The target is an arsenate reductase (glutaredoxin) from Bacteroidota, possibly one domain of it, and the starting design is a 69-residue minibinder.

Target sequence: MVKIYHNNKCGKSRTALKELTAAGLEVEVIEYLKTPLDSTQLEILVTELGITPYDLIRRGEKIFKELYKSSDPDKVDWLQAMVNHPILIERPIIQKKGLAVIGRSLESLQKIIAY

Starting design: QDEEERYERILEILRRLLRIAYEAQRNAGSPEGLRIARRIARYLFRYYLRIMREYRRYERRRRRRRRRQ

Predicted starting complex, target first:
């Protein structure tokens, strides 16, 4: 059983879902833009990814530039920012057995499939 | 004892403890138990972030030493 935090409008997210399915994995799809994540779920994800909350932020998003571009990254509550604006969350996130990866590269997909 | 291995072991332990604390929050049978589990998770997550910052500093220093040698 793996979970994919999925955005169907994202090509990388669609590709990752296809690869997981083709590898024979049982996949639960979580559409985080429709069913929002809370701060606890995000804390779990960043710890399993091995990153900080800021590392998970899509800084190219319009909303990031409007609200946070001139902010000191050390003074912003990035977990709350992602709760308030789920489009900021980097995708897809793939979670398996307490490990997570960002599924945007062949290397990351191979790692989680083999885990 | 490789310092990199020490950081990785500490982070692995912290991830396991955080998972336990979050499971305890979900399974709390009382308001007191929930409050305690939440407090533990907050403390562990803050510590996780501290260790992550320290590990990144160690990696940057290690890269600088290798380039100079």
């Amino acid at each position: 059983m793996v979970k994919i935090y999925h955005n169907n409008k994202c090509g990388k997210s669609r590709t990752a879902l296809k690869e997981l399915t083709a590898a024979g994995l049982e996949v639960e799809v979580i559409e985080y833009l429709k069913t929002p994540l809370d701060s606890t779920q995000l804390e779990i994800l960043v710890t399993e990814l091995g990153i900080t909350p800021y590392d998970l932020i899509r800084r190219g998003e319009k909303i990031f530039k409007e609200l946070y571009k001139s902010s000191d990254p050390d003074k912003v509550d990035w977990l709350q920012a992602m709760v308030n604006h789920p489009i900021l969350i980097e995708r897809p996130i793939i979670q398996k057995k307490g490990l997570a990866v960002i599924g945007r590269s062949l290397e990351s997909l191979q790692k989680i499939i083999a885990y | 004892q490789d310092e990199e291995e020490r950081y990785e072991r500490i982070l692995e332990i912290l991830r396991r403890l955080l998972r336990i604390a979050y499971e305890a929050q979900r399974n709390a049978g009382s308001p007191e138990g929930l409050r305690i589990a939440r407090r533990i998770a907050r403390y562990l997550f803050r510590y996780y972030l501290r260790i992550m910052r320290e590990y990144r500093r160690y990696e940057r220093r290690r890269r600088r030493r290798r380039r100079r040698q």

Two binder helices lie against the target. From the first, Arg15 and Leu18 rest on target Thr47, while Tyr22 touches target Thr40 and Ile44 and hydrogen-bonds to Glu43. From the second, Phe45, Tyr48, Leu49 and Met52 cover the target's stretch from Glu43 to Pro53, flanked by salt bridges from Arg42 to target Glu43 and from Arg56 to target Asp55.

All structures and outcomes here come from computation, and no affinity has been measured. Each candidate is made from the best design so far, called the template, and compared with it. Changes are always to the binder.

## Candidate 1

What happens with Tyr48 to Ser, Met52 to Gln and Arg56 to Glu? The candidate comes out far behind in the prediction, with no reliable placement on the target. In the template's second helix, Tyr48 hydrogen-bonds to the backbone of target Val46 and Ile51, and Met52 lies against the target loop at Gly50 and Ile51. Serine is probably too short, glutamine is more polar, and glutamate could repel target Asp55.

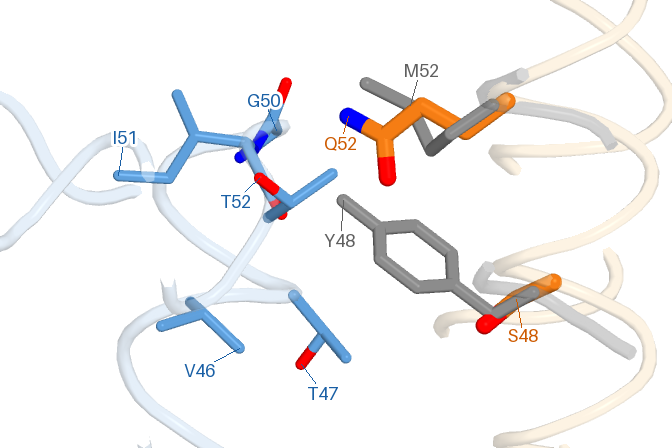
Met52 to Gln and Tyr48 to Ser, laid onto the template's pose near target Val46, Ile51 and Thr52, with old side chains gray, new ones orange and target residues blue. Only one of the repeated predictions is pictured each time, with dashes for its possible hydrogen bonds; the text goes by what most predictions agree on, which may be fewer bonds.

## Candidate 2

How do Arg42 to Lys and Arg56 to Lys fare? They come out ahead in the prediction, and this candidate becomes the template. Both keep their positive charge on the second helix. Lys42 gives up the salt bridge to target Glu43, which therefore seems dispensable. Lys56 keeps the bridge to target Asp55 and adds contact with Thr52, a possible source of the gain.

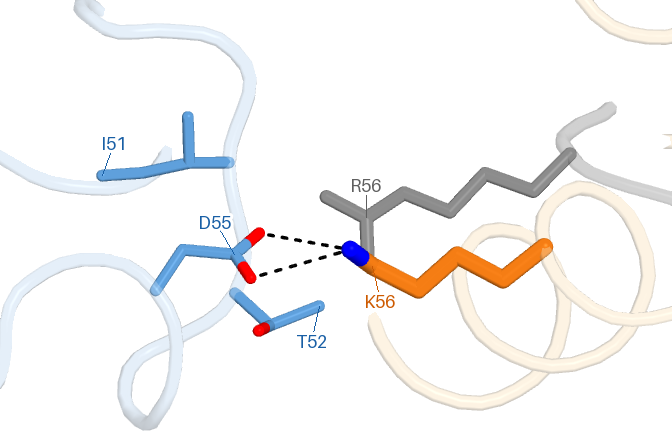
Arg56 to Lys beside target Ile51, Thr52 and Asp55.

## Candidate 3

What follows from Arg15 to Leu and Met52 to Phe? The prediction puts the pair far behind, and its position is uncertain. In the template, Arg15 rests on target Thr47, and Met52 on target Ile51 and Thr52. Leucine loses reach and charge, while a rigid ring may follow the loop less well than flexible methionine.

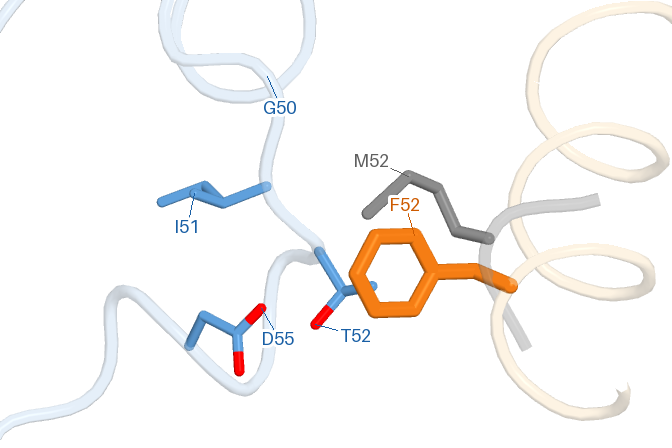
Met52 to Phe near target Gly50, Ile51 and Thr52.

## Candidate 4

Where do Arg26 to Asp, Tyr48 to Asn and Leu49 to Trp leave the design? It falls far behind in the prediction and finds no dependable pose. The template's Arg26, on the first helix, only grazes target Ile44, so the other changes are likelier causes. Asparagine may not reach the backbone of target Ile51, and tryptophan may crowd target Pro53, where Leu49 rests.

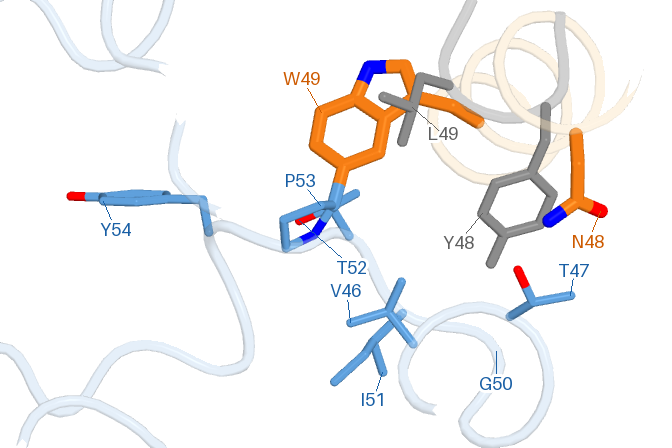
Leu49 to Trp and Tyr48 to Asn near target Thr47, Ile51 and Pro53.

## Candidate 5

What about Arg15 to Tyr, Arg26 to Lys and Leu49 to Gly? This candidate lands far behind in the prediction, without a trustworthy pose. Lysine is a mild change at the rim, but tyrosine puts a ring where Arg15 meets target Thr47. Glycine removes the side chain covering target Pro53 and may also loosen the binder's helix.

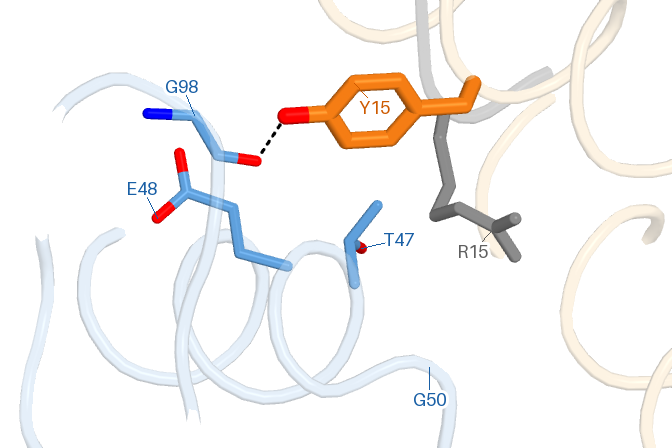
Arg15 to Tyr near target Thr47, Glu48 and Gly50.

## Candidate 6

What comes of Gln1 to Met, Ile10 to Arg and Gln25 to Met? The three come out ahead in the prediction and are carried forward as the template. Position 1, at the chain's tip, and position 10, in the first helix, make no lasting target contact before or after. Met25 brushes target Thr40, as glutamine does. Elsewhere, Tyr22 gains packing against target Glu43 and Phe45 loses it against target Thr47. These small shifts do not clearly explain the gain.

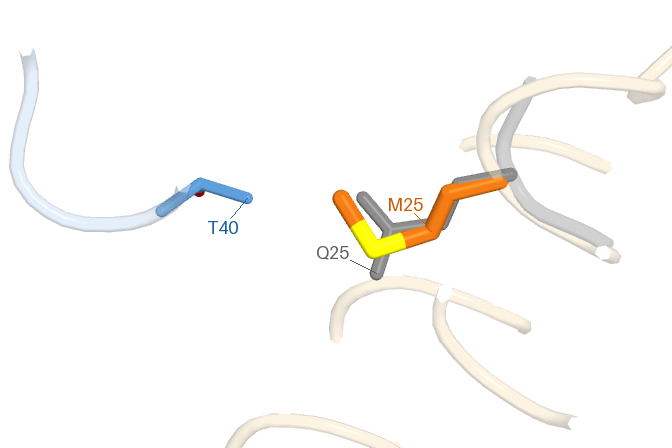
Gln25 to Met beside target Thr40.

## Candidate 7

How does the design respond to Arg15 to Ser, Phe45 to Leu and Leu49 to Tyr? Far behind is where the prediction places it, with no convincing pose. The template's Phe45 nestles among target Glu43, Val46, Pro53 and Leu79, a largely nonpolar patch that leucine may underfill. Tyrosine adds bulk over target Thr52 and Pro53, and serine probably falls short of target Thr47.

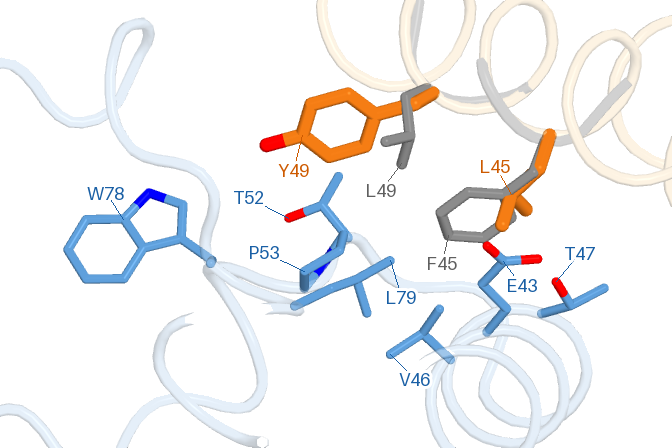
Phe45 to Leu and Leu49 to Tyr, laid onto the template's pose near target Val46, Pro53 and Leu79.

## Candidate 8

What is the effect of Tyr22 to His and Phe45 to Tyr? Although both keep a ring, the candidate comes out far behind in the prediction and cannot be placed reliably. Histidine offers a smaller surface to target Glu43 and Ile44. Tyrosine adds a hydroxyl, which may be costly to bury near target Val46 and Leu79.

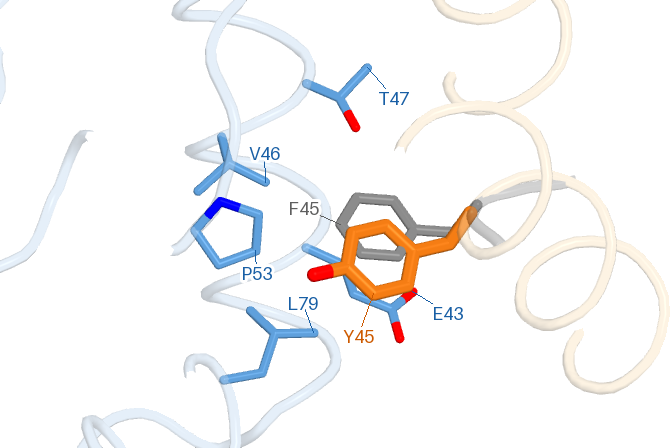
Phe45 to Tyr, laid onto the template's pose near target Val46, Pro53 and Leu79.

## Candidate 9

Where do Arg15 to Lys and Lys56 to Asp land? They finish far behind in the prediction, leaving the pose in doubt. Lysine preserves the charge beside target Thr47, but aspartate replaces the partner of target Asp55 with a like charge. Repulsion is plausible, as with glutamate in candidate 1, though neither acid is tested alone.

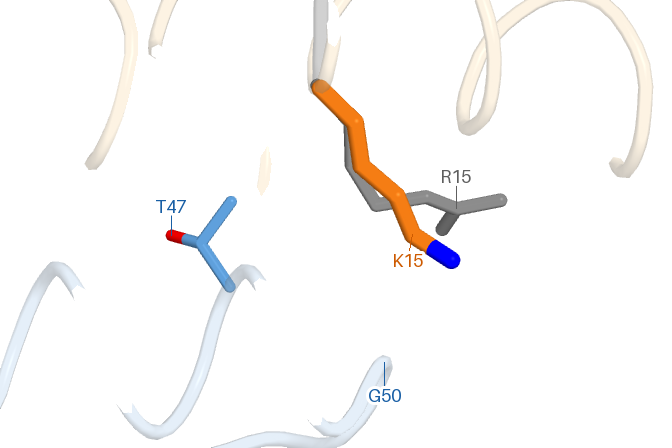
Arg15 to Lys, laid onto the template's pose near target Thr47 and Gly50.

## Candidate 10

What do Tyr22 to Leu and Arg53 to Glu bring? The prediction leaves them far behind. Leu22 still touches target Ile44 but loses the hydrogen bond and packing with Glu43. On the second helix, the template's Arg53 forms a salt bridge with target Asp74, whereas Glu53 only skims target Thr52. Met52 gains contact with target Gly50, apparently too little to offset two lost polar links.

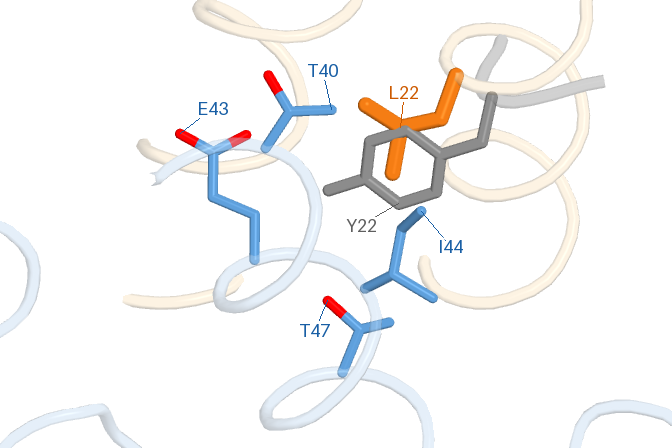
Tyr22 to Leu beside target Glu43, Ile44 and Thr47.

## Candidate 11

How do Phe45 to Lys and Tyr48 to His compare with the template? They trail far behind in the prediction, with no settled pose. Lysine brings a charge to the nonpolar patch around target Val46 and Leu79. Histidine can donate a hydrogen bond, but may be too short to reach the backbone of target Ile51.

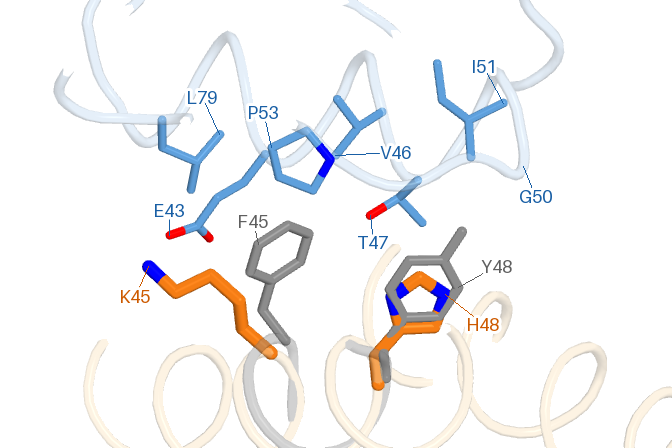
Phe45 to Lys and Tyr48 to His, laid onto the template's pose near target Val46, Ile51 and Leu79.

## Candidate 12

What results from Tyr22 to His and Met52 to Thr? The candidate comes out behind in the prediction. His22 keeps the hydrogen bond to target Glu43 and the packing on Glu43 and Ile44. The shorter threonine retains target Thr52 but loses Ile51, which may explain the setback. Because histidine holds its contacts here, the Phe45 change looks the likelier problem in candidate 8.

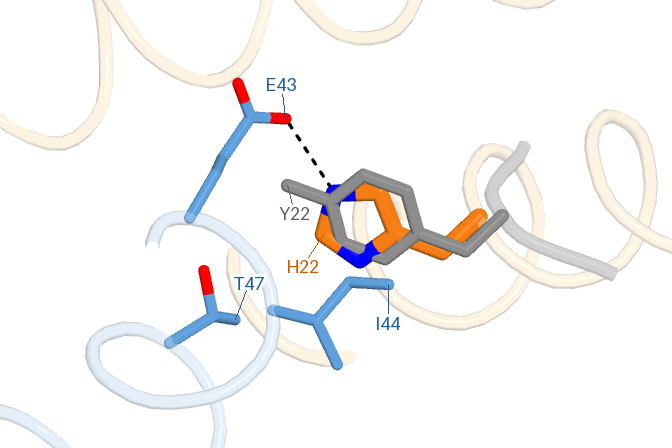
Tyr22 to His beside target Glu43, Ile44 and Thr47.

## Candidate 13

What happens with Tyr22 to Asn and Tyr48 to Phe? In the prediction they drop far behind, and no pose is dependable. Asparagine lacks the ring that covers target Glu43 and Ile44. Phenylalanine keeps its ring but lacks the hydroxyl that bonds to the backbone of target Ile51.

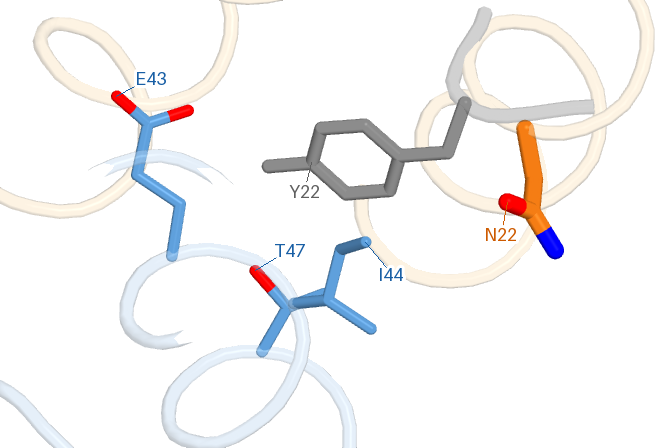
Tyr22 to Asn, laid onto the template's pose near target Glu43, Ile44 and Thr47.

## Candidate 14

How do Phe45 to Trp and Tyr48 to Phe turn out? This pair comes out far behind in the prediction, its placement unresolved. Tryptophan may be too large for the space between target Val46 and Pro53, and phenylalanine again cannot supply the hydrogen bond to target Ile51.

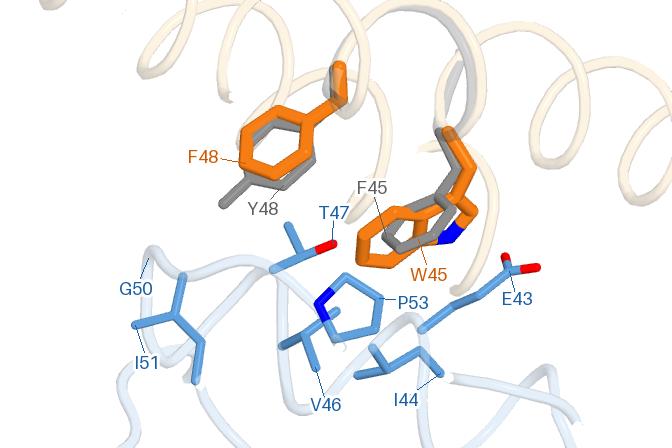
Phe45 to Trp and Tyr48 to Phe, laid onto the template's pose near target Val46, Ile51 and Pro53.

## Candidate 15

What follows from Arg15 to Phe and Leu49 to Phe? The design ends up far behind in the prediction. Both rings keep the old contacts, Phe15 with target Thr47 and Phe49 with target Thr52 and Pro53. However, Tyr22 loses its hydrogen bond and packing with target Glu43, and Tyr48 loses its bond to target Ile51. The extra bulk may shift the binder enough to break these links.

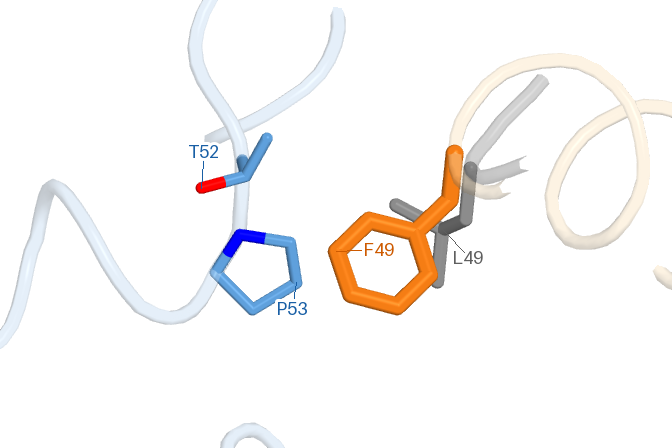
Leu49 to Phe beside target Thr52 and Pro53.

## Candidate 16

Where do Arg26 to Tyr and Arg53 to Gln leave things? They come out about level in the prediction, and the template stays. Tyr26 turns a glancing touch on target Ile44 into packing, while Tyr22 gains target Thr40 and Phe45 regains target Thr47. Neutral Gln53 loses the salt bridge to target Asp74, so gains and losses may cancel.

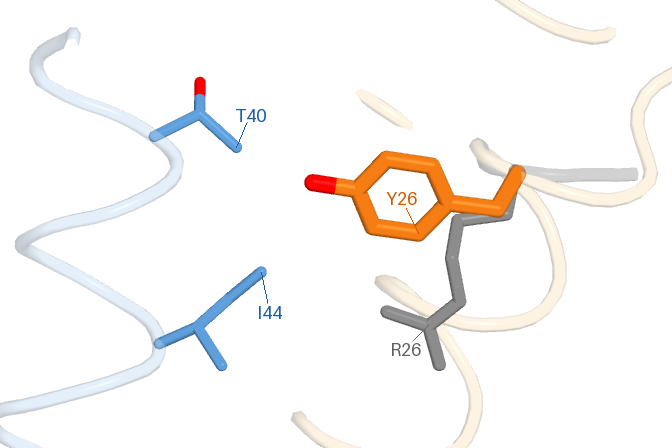
Arg26 to Tyr beside target Thr40 and Ile44.

## Candidate 17

What about Leu18 to Tyr, Tyr48 to Glu and Met52 to Asp? The prediction sets this candidate far behind and gives it no firm placement. Tyrosine may crowd target Thr47, where Leu18 rests. Charged glutamate cannot donate a hydrogen bond to the backbone of target Ile51, and aspartate replaces nonpolar packing on that loop with another negative charge.

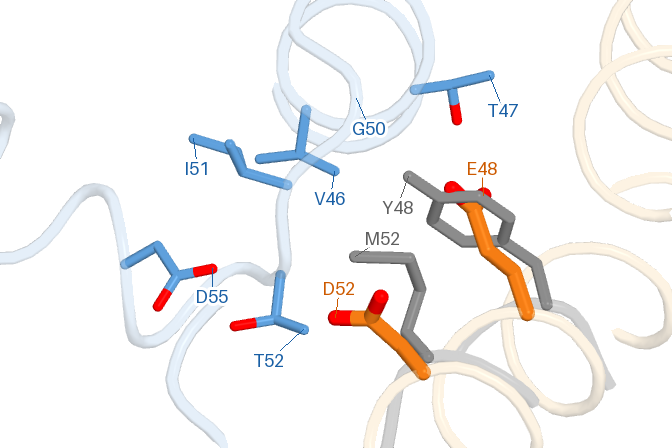
Tyr48 to Glu and Met52 to Asp, laid onto the template's pose near target Ile51, Thr52 and Asp55.

## Candidate 18

How do Ala21 to Gln and Leu49 to Val fare? Together they come out ahead in the prediction and form the new template. Position 21, on the first helix, has no steady target contact either way. Val49 keeps target Pro53 but releases Thr52. Tyr22 gains a hydrogen bond and packing with target Thr47, which Arg15 leaves, and Arg53 adds packing against target Asp74. Compact valine may let the helices settle better, though Gln21 could also contribute.

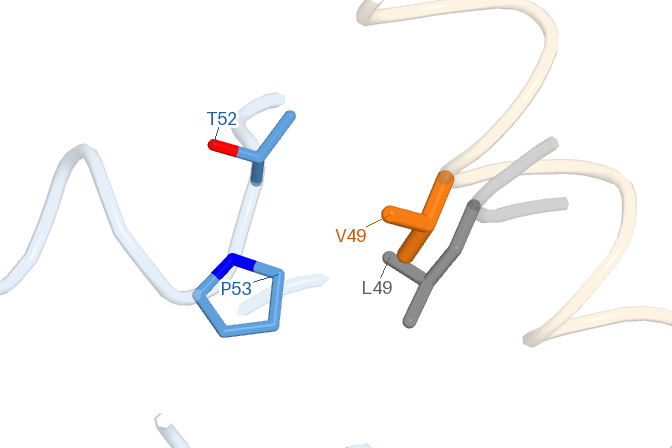
Leu49 to Val beside target Thr52 and Pro53.

## Candidate 19

What comes of Leu17 to Gln, Asn27 to Glu and Tyr48 to Phe? They come out far behind in the prediction, without a credible pose. Leu17 and Asn27, on the first helix, have no steady target contact in the template. That points toward the lost hydrogen bond from Tyr48 to target Ile51, although Gln17 might also disturb the binder's own packing.

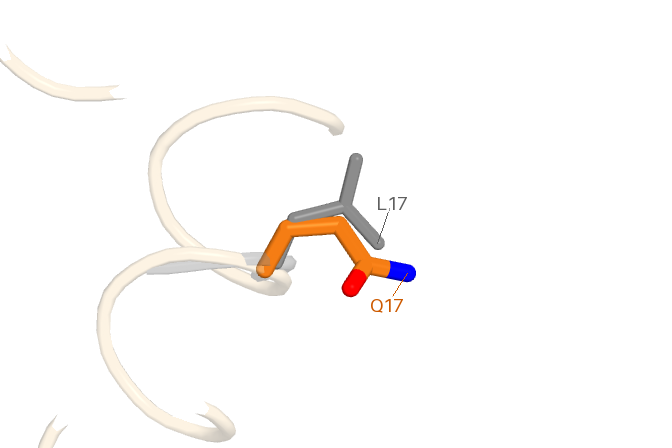
Leu17 to Gln, laid onto the template's pose, with no target residue close enough to be drawn.

## The resulting design

The best design overall is candidate 18, which comes out far ahead of the start in the prediction and has a confidently modelled interface. It carries Gln1 to Met, Ile10 to Arg, Ala21 to Gln, Gln25 to Met, Arg42 to Lys, Leu49 to Val and Arg56 to Lys.

Final sequence: MDEEERYERRLEILRRLLRIQYEAMRNAGSPEGLRIARRIAKYLFRYYVRIMREYKRYERRRRRRRRRQ

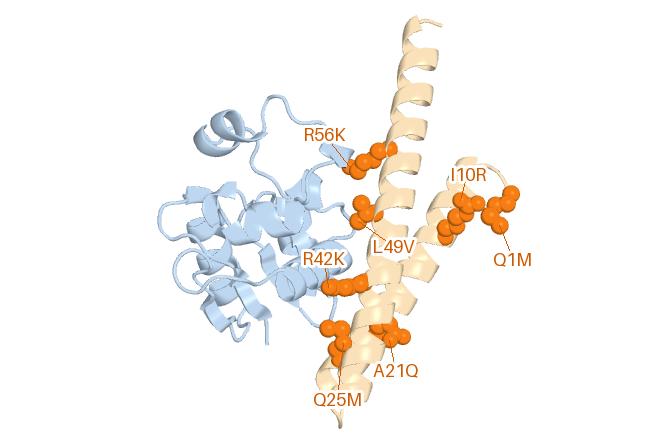
The whole final complex, with the target pale blue, the binder pale orange and side chains that differ from the start as orange spheres.

## What this target wants

Every candidate combines changes, so preferences at single positions are inferences. At the centre, the predictions favor Phe45 against target Val46, Pro53 and Leu79, and Tyr48 with its hydroxyl on the backbone of target Ile51. Every candidate replacing either falls far behind. Nearby, they favor compact, nonpolar Val49 on target Pro53 and flexible Met52 along target Ile51 and Thr52.

On the first helix, they favor Leu18 on target Thr47 and a hydrogen-bonding ring at position 22, with tyrosine reaching target Glu43, Ile44 and Thr47. At the edges, Arg38 hydrogen-bonds to target Thr40, and positive side chains meet the target's acids: Lys56 pairs with Asp55, and Arg53 and Arg57 with Asp74.

The predictions argue against acids at binder positions 53 and 56, and against rings or glycine at 49. They also counsel caution with Arg15, since every candidate replacing it falls far behind, even though it no longer rests on target Thr47 in the final design.